Side-chain replacements in a minibinder against a phage protein

The target, a phage protein or possibly one domain of it, offers exposed strands whose backbone groups can take hydrogen bonds from a partner. Greasy, polar and charged side chains lie close together along them, so a binder has to pair with the backbone while accommodating a chemically mixed surface. Every structure and outcome here is a computed prediction, and no binding has been measured.

Target sequence: MVYVGKRETVEEINFMGSAHFISFTKQAETSMVTAGDDGRKILPAGSIFPANDETAEGITINPVDVTDGPQPVGVIVEGYVIAERLPVEPSEEAKTSMKEIKYR

Starting binder, 92 residues: SYRMRLPRRVVKRLKQVQSRVADFELEDYPGWKLALQLDPEGNSEIEVYDPKGNVWFIPIKQLVDMADRGEITLDDLERIMRSLVRYAIANQ

In the starting model, the binder's first strand pairs with the target backbone from Ala19 to Ser23, and its third strand pairs from Gly5 to Thr9. The second strand faces target Arg7, and the first helix lies over target Ala19, His20 and Ile22. Each mutant is made from the baseline, the best binder so far, and compared with it.

Asp39Glu + Tyr49Trp reduces predicted binding. The longer loop residue Glu39 hydrogen bonds to target Thr25. On the second strand, Trp49 keeps the tyrosine's contacts with target Ile13, Phe21 and Ile61 and adds Thr9, which binder Val55 stops touching. These contacts do not explain the loss, and neither replacement can be singled out.

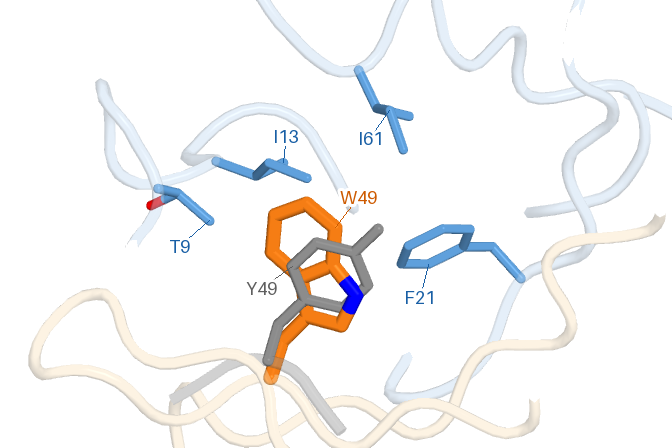
Tyr49Trp, with the old side chain in gray, the new one in orange, and target Thr9, Ile13, Phe21 and Ile61 in blue. Throughout, dashed lines are the polar contacts of just the one model drawn; the discussion ignores those that don't recur across predictions.

With Gln37His, the modelled interaction gets stronger. This first-strand glutamine hydrogen bonds only to target Thr25, whereas histidine bonds to Ser23 as well and rests against both and Phe24. A compact polar group probably suits these neighbouring hydroxyls. His37 joins the baseline.

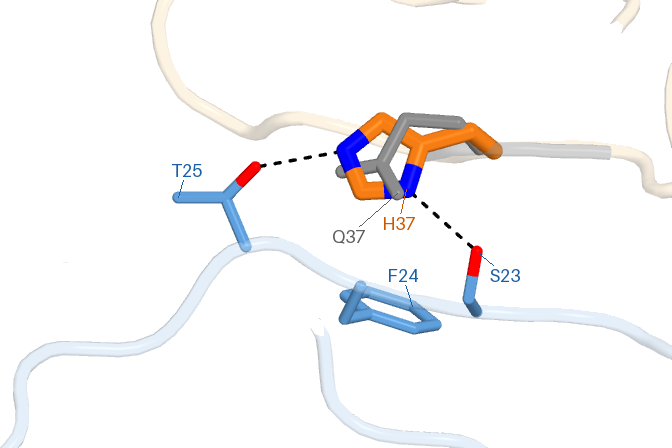
Gln37His beside target Ser23, Phe24 and Thr25.

Asn54Glu leaves predicted binding about the same. The third-strand residue still touches target Lys6 and now forms a salt bridge with it, but also brings negative charge near target Glu8. Attraction and repulsion may cancel, and Asn54 stays.

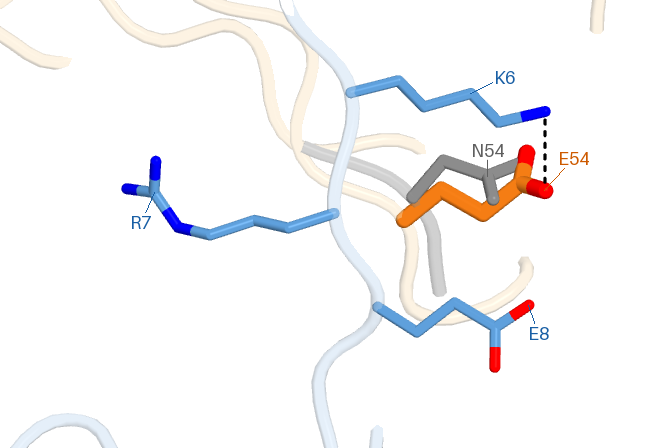
Asn54Glu with target Lys6, Arg7 and Glu8.

Gln18Trp, in the first helix, weakens the modelled interaction. Tryptophan keeps the hydrogen bond to the backbone of target Phe21 but leans on Ile22 instead of His20. Contacts shift elsewhere too, with binder Ala22 leaving target Ala19, suggesting that the bulky ring nudges the whole binder.

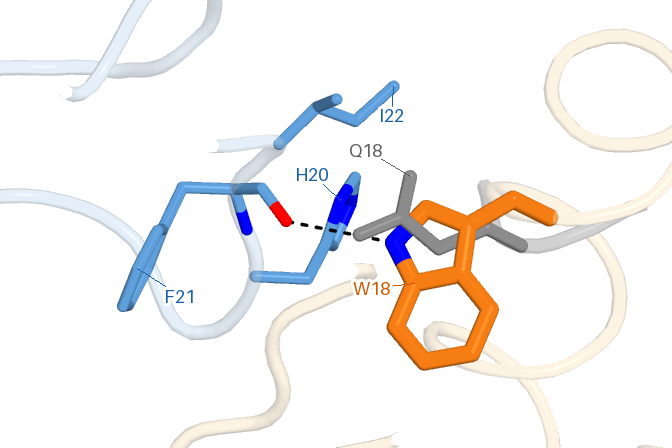
Gln18Trp near target His20, Phe21 and Ile22, with the old binder superimposed on the new pose.

For Val55Ser + Trp56His, predicted binding is greatly reduced, and the binder cannot be placed reliably. In the baseline these third-strand side chains cover target Lys6, Arg7 and Thr9. Smaller, more polar residues may shield the paired strands poorly, although their separate effects are unknown.

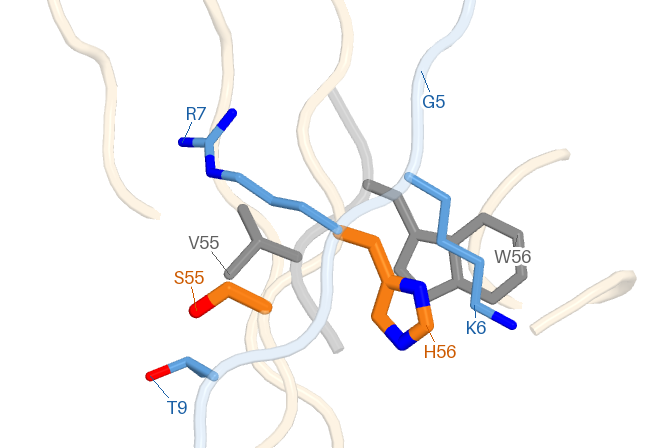
Val55Ser + Trp56His overlaid on the earlier pose, with target Gly5, Lys6, Arg7 and Thr9.

Gln18Lys improves predicted binding. In place of glutamine's bond to the target backbone, lysine lies along target His20, Phe21 and Ile22, hydrogen bonds to His20 and takes over the salt bridge to target Glu78 from binder Lys15. Binder Gln62 also gains contact with target Val2 and Tyr3. A slender chain with a charged tip seems to fit better than a broad ring, and Lys18 is carried forward.

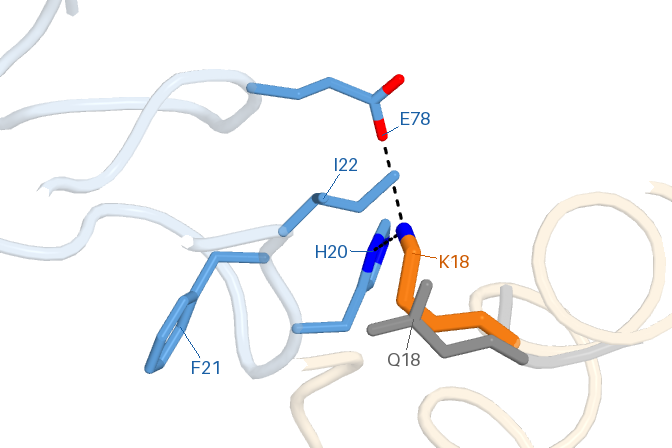
Gln18Lys among target His20, Phe21, Ile22 and Glu78.

Phe57Val makes the modelled interaction much weaker. Phenylalanine spans target Gly5, Lys6 and Arg7 while its backbone bonds to Gly5. Valine only grazes target Val4 and Gly5, and that bond disappears. The ring probably fills the space above the glycine, which has no side chain, and so steadies the third strand.

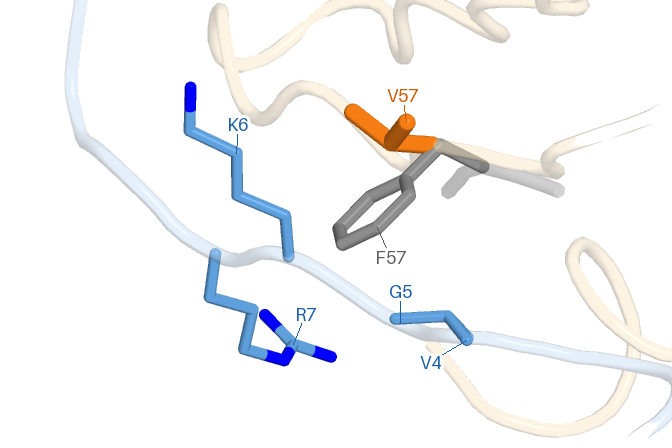
Phe57Val against target Val4, Gly5, Lys6 and Arg7.

Predicted binding is essentially unchanged by Lys33Phe + Gln62Glu. On the first strand, Phe33 retains lysine's contacts with target Met16, Ala19 and Phe21 and adds Ile13 and Ser18. In the second helix, Glu62 loses target Val2 and the bond to the Tyr3 backbone. A gain may offset a loss, and neither replacement is kept.

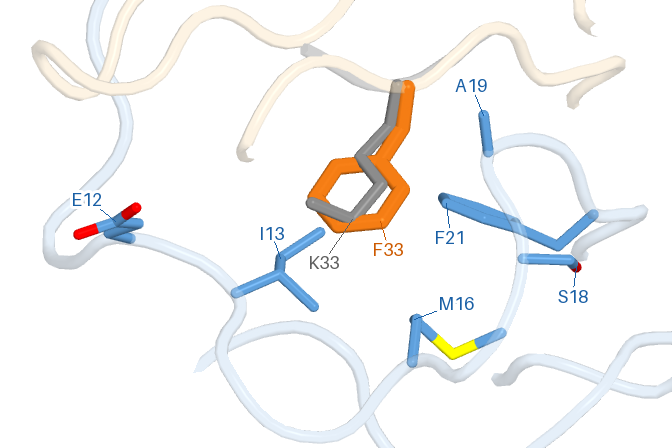
Lys33Phe with target Glu12, Ile13, Met16, Ser18, Ala19 and Phe21.

Glu45Tyr sharply reduces predicted binding, leaving no trustworthy model of the complex. Binder Glu45, like its second-strand neighbour Glu47, forms a salt bridge with target Arg7. Neutral tyrosine cannot supply that charge, which is the likely cause.

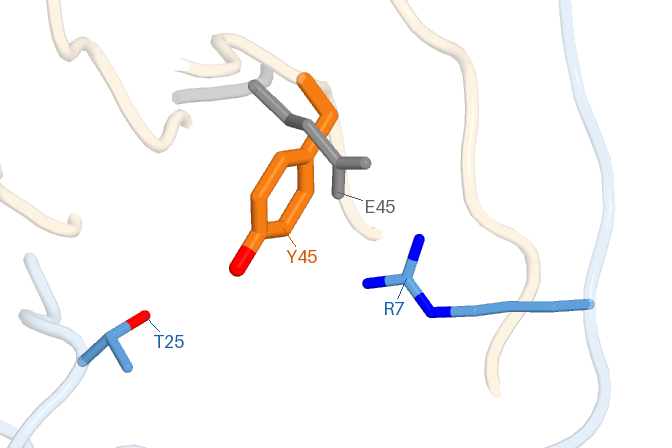
Glu45Tyr overlaid on the earlier pose, with target Arg7 and Thr25.

With Glu45Trp, the modelled interaction also gets far weaker, and the binder's placement is uncertain. Aromatic rings can stack on arginine, but neither ring tried here appears to substitute for a carboxylate facing target Arg7.

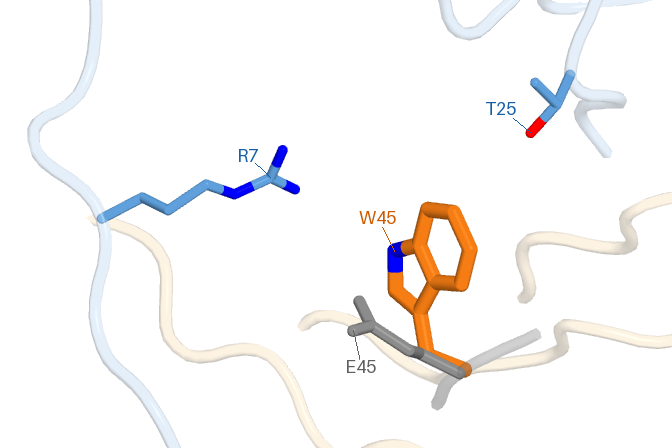
Glu45Trp near target Arg7 and Thr25.

His37Gln + Asn54Asp lowers predicted binding. Gln37 bonds to target Ser23 and Thr25 but lacks histidine's packing against Phe24 and Thr25. Asp54 sits near the like charge of target Glu8 and bonds to the Thr9 backbone, which loses its pairing with binder Gly53. Either replacement could contribute, and glutamine has already fared worse than histidine at position 37.

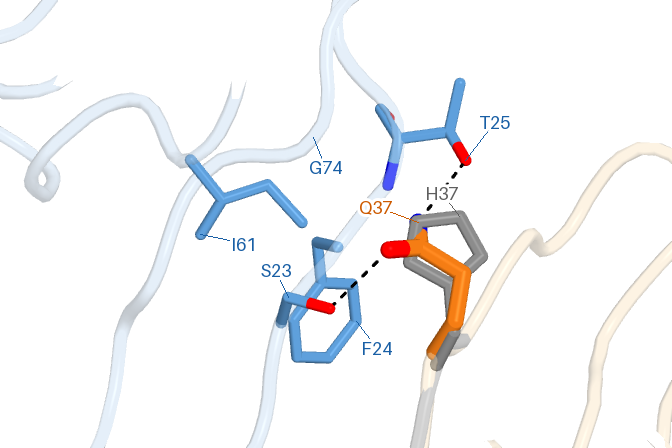
His37Gln with target Ser23, Phe24, Thr25, Ile61 and Gly74.

Glu45Arg + Ile58Gln gives a much weaker modelled interaction, with no dependable arrangement of the chains. Arg45 would put positive charge beside target Arg7, and Gln58 would put an amide where the third-strand isoleucine meets target Val2 and Val4. Both are plausible causes, but this mutant cannot separate them.

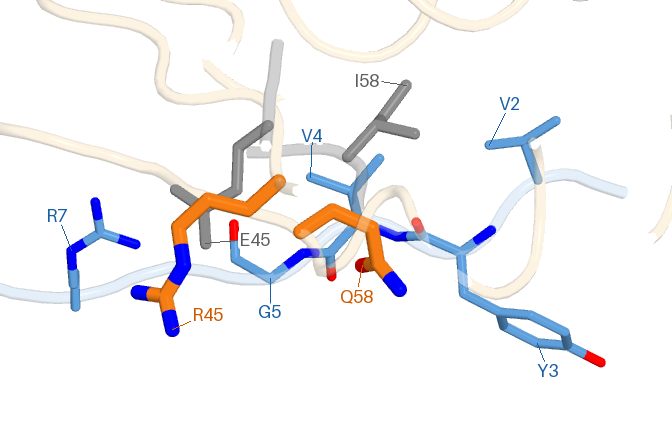
Glu45Arg + Ile58Gln overlaid on the earlier pose, with target Val2, Tyr3, Val4, Gly5 and Arg7.

With Ser19Asp + Phe57Tyr, predicted binding is reduced. Tyr57 reproduces phenylalanine's contacts, and Asp19 in the first helix adds a hydrogen bond to target His20, so the local contacts offer no explanation. Losses elsewhere, such as binder Gln62 parting from target Val2, cannot be assigned to either replacement.

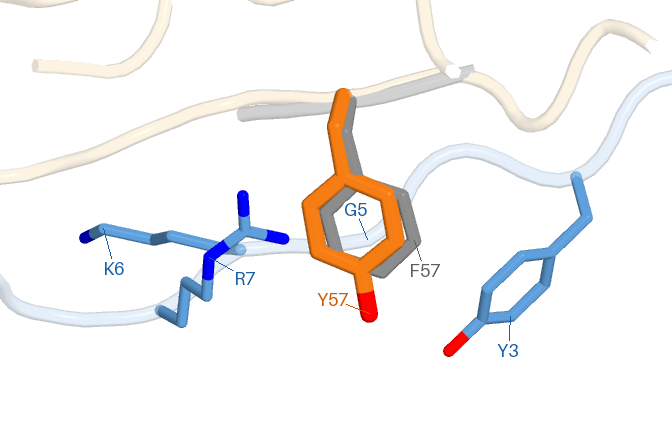
Phe57Tyr beside target Tyr3, Gly5, Lys6 and Arg7.

Ala22Asp weakens the modelled interaction greatly. Alanine tucks the first helix against target Ala19 and His20. Aspartate hydrogen bonds to His20 but gives up Ala19, and binder Lys18 loses target Phe21, Ile22 and Glu78. A larger, charged group in this close approach probably disturbs the seating of the helix.

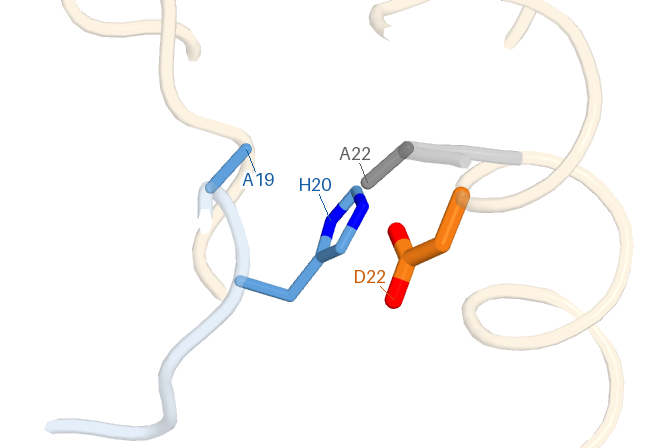
Ala22Asp facing target Ala19 and His20.

Leu84Val makes little difference to predicted binding. The shorter side chain in the third helix no longer reaches target Val4, while binder Trp56 picks up contact with that residue and may compensate. The baseline keeps Leu84.

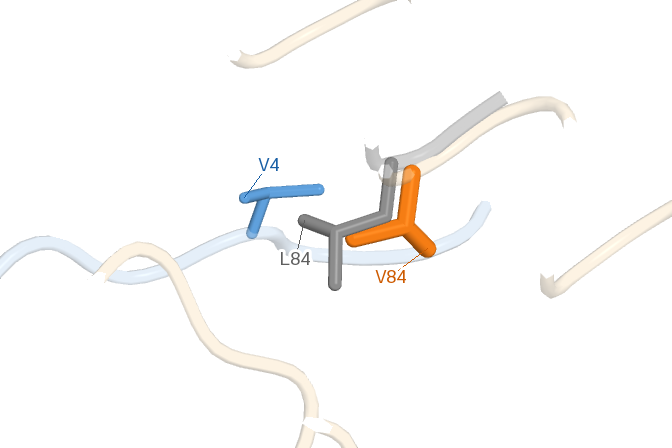
Leu84Val near target Val4.

Lys33Leu + His37Asn strengthens the modelled interaction. Leu33 adds target Ile13 to the contacts with Met16, Ala19 and Phe21, a nonpolar patch that plausibly suits leucine better than lysine. Asn37 loses histidine's packing but keeps the hydrogen bonds to target Ser23 and Thr25. Binder Lys18 loses its bridge to target Glu78, so that bridge seems dispensable. Both replacements enter the baseline, and the credit belongs to the pair.

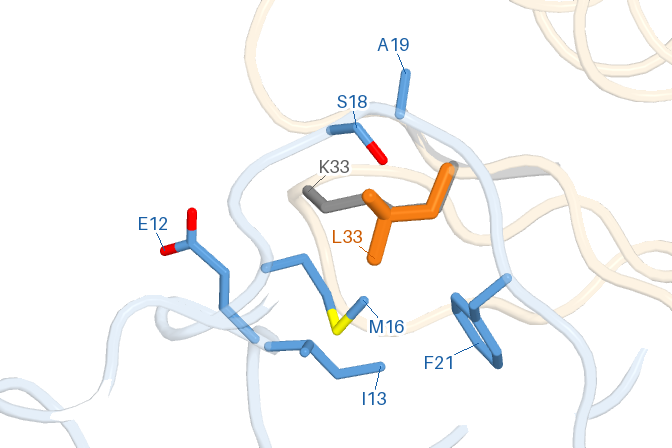
Lys33Leu with target Glu12, Ile13, Met16, Ser18, Ala19 and Phe21.

Predicted binding drops with Asn37Gln. The amide still bonds to target Thr25 but misses Ser23, and binder Asp39 loses touch with Thr25. Glutamine carries its polar group one carbon farther out than asparagine or histidine does, which may be why it trails both.

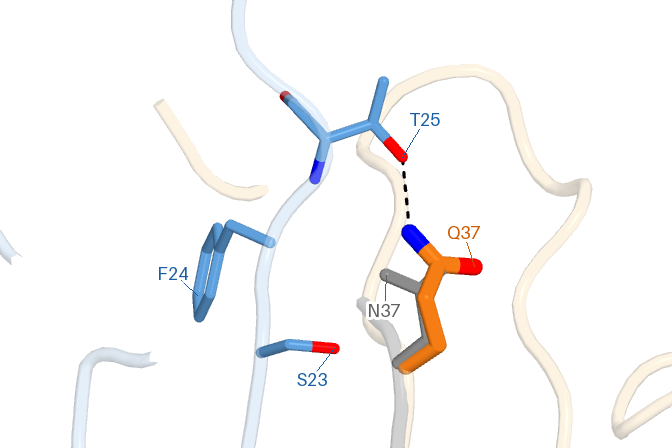
Asn37Gln beside target Ser23, Phe24 and Thr25.

Leu38Val greatly reduces predicted binding, and no reliable pose emerges. The first-strand leucine lies against target Ile22 and Phe24 while its backbone pairs with Ser23 and Thr25. Valine generally suits strands, but is probably too short to cover this patch.

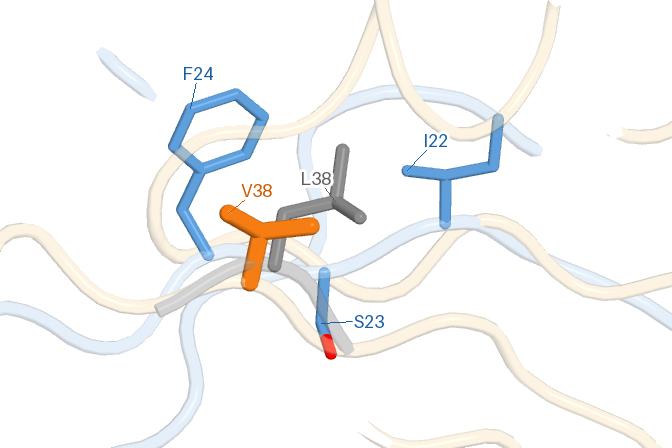
Leu38Val overlaid on the earlier pose, with target Ile22, Ser23 and Phe24.

The best design is Gln18Lys + Lys33Leu + Gln37Asn relative to the start. Its predicted binding is greatly improved, and its interface is modelled with confidence.

Final sequence: SYRMRLPRRVVKRLKQVKSRVADFELEDYPGWLLALNLDPEGNSEIEVYDPKGNVWFIPIKQLVDMADRGEITLDDLERIMRSLVRYAIANQ

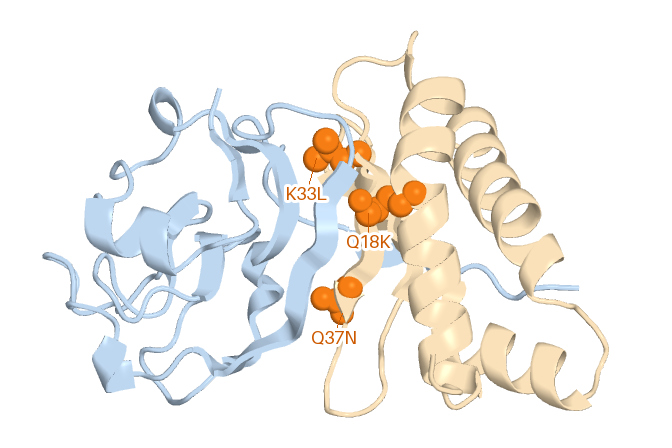
The final complex, with the target in pale blue, the binder in pale orange and the side chains that differ from the start as orange spheres.

The predictions favor a binder whose first and third strands pair with the target backbone, supported by substantial nonpolar side chains. Binder Leu38 over target Ile22 and Phe24, and binder Phe57 over target Gly5 to Arg7, are the clearest cases. Paired replacements suggest that binder positions 33, 55, 56 and 58 also suit nonpolar residues. Position 45 needs an acid facing target Arg7, and position 37 prefers asparagine or histidine beside target Ser23 and Thr25. In the first helix, the models favor lysine at 18 and a small alanine at 22.

The replacements to avoid are valine at 38 or 57, an aromatic ring or probably a positive charge at 45, tryptophan at 18, aspartate at 22 and glutamine at 37. An added hydrogen bond or salt bridge is a poor guide by itself, since several mutants gain one without any improvement in predicted binding.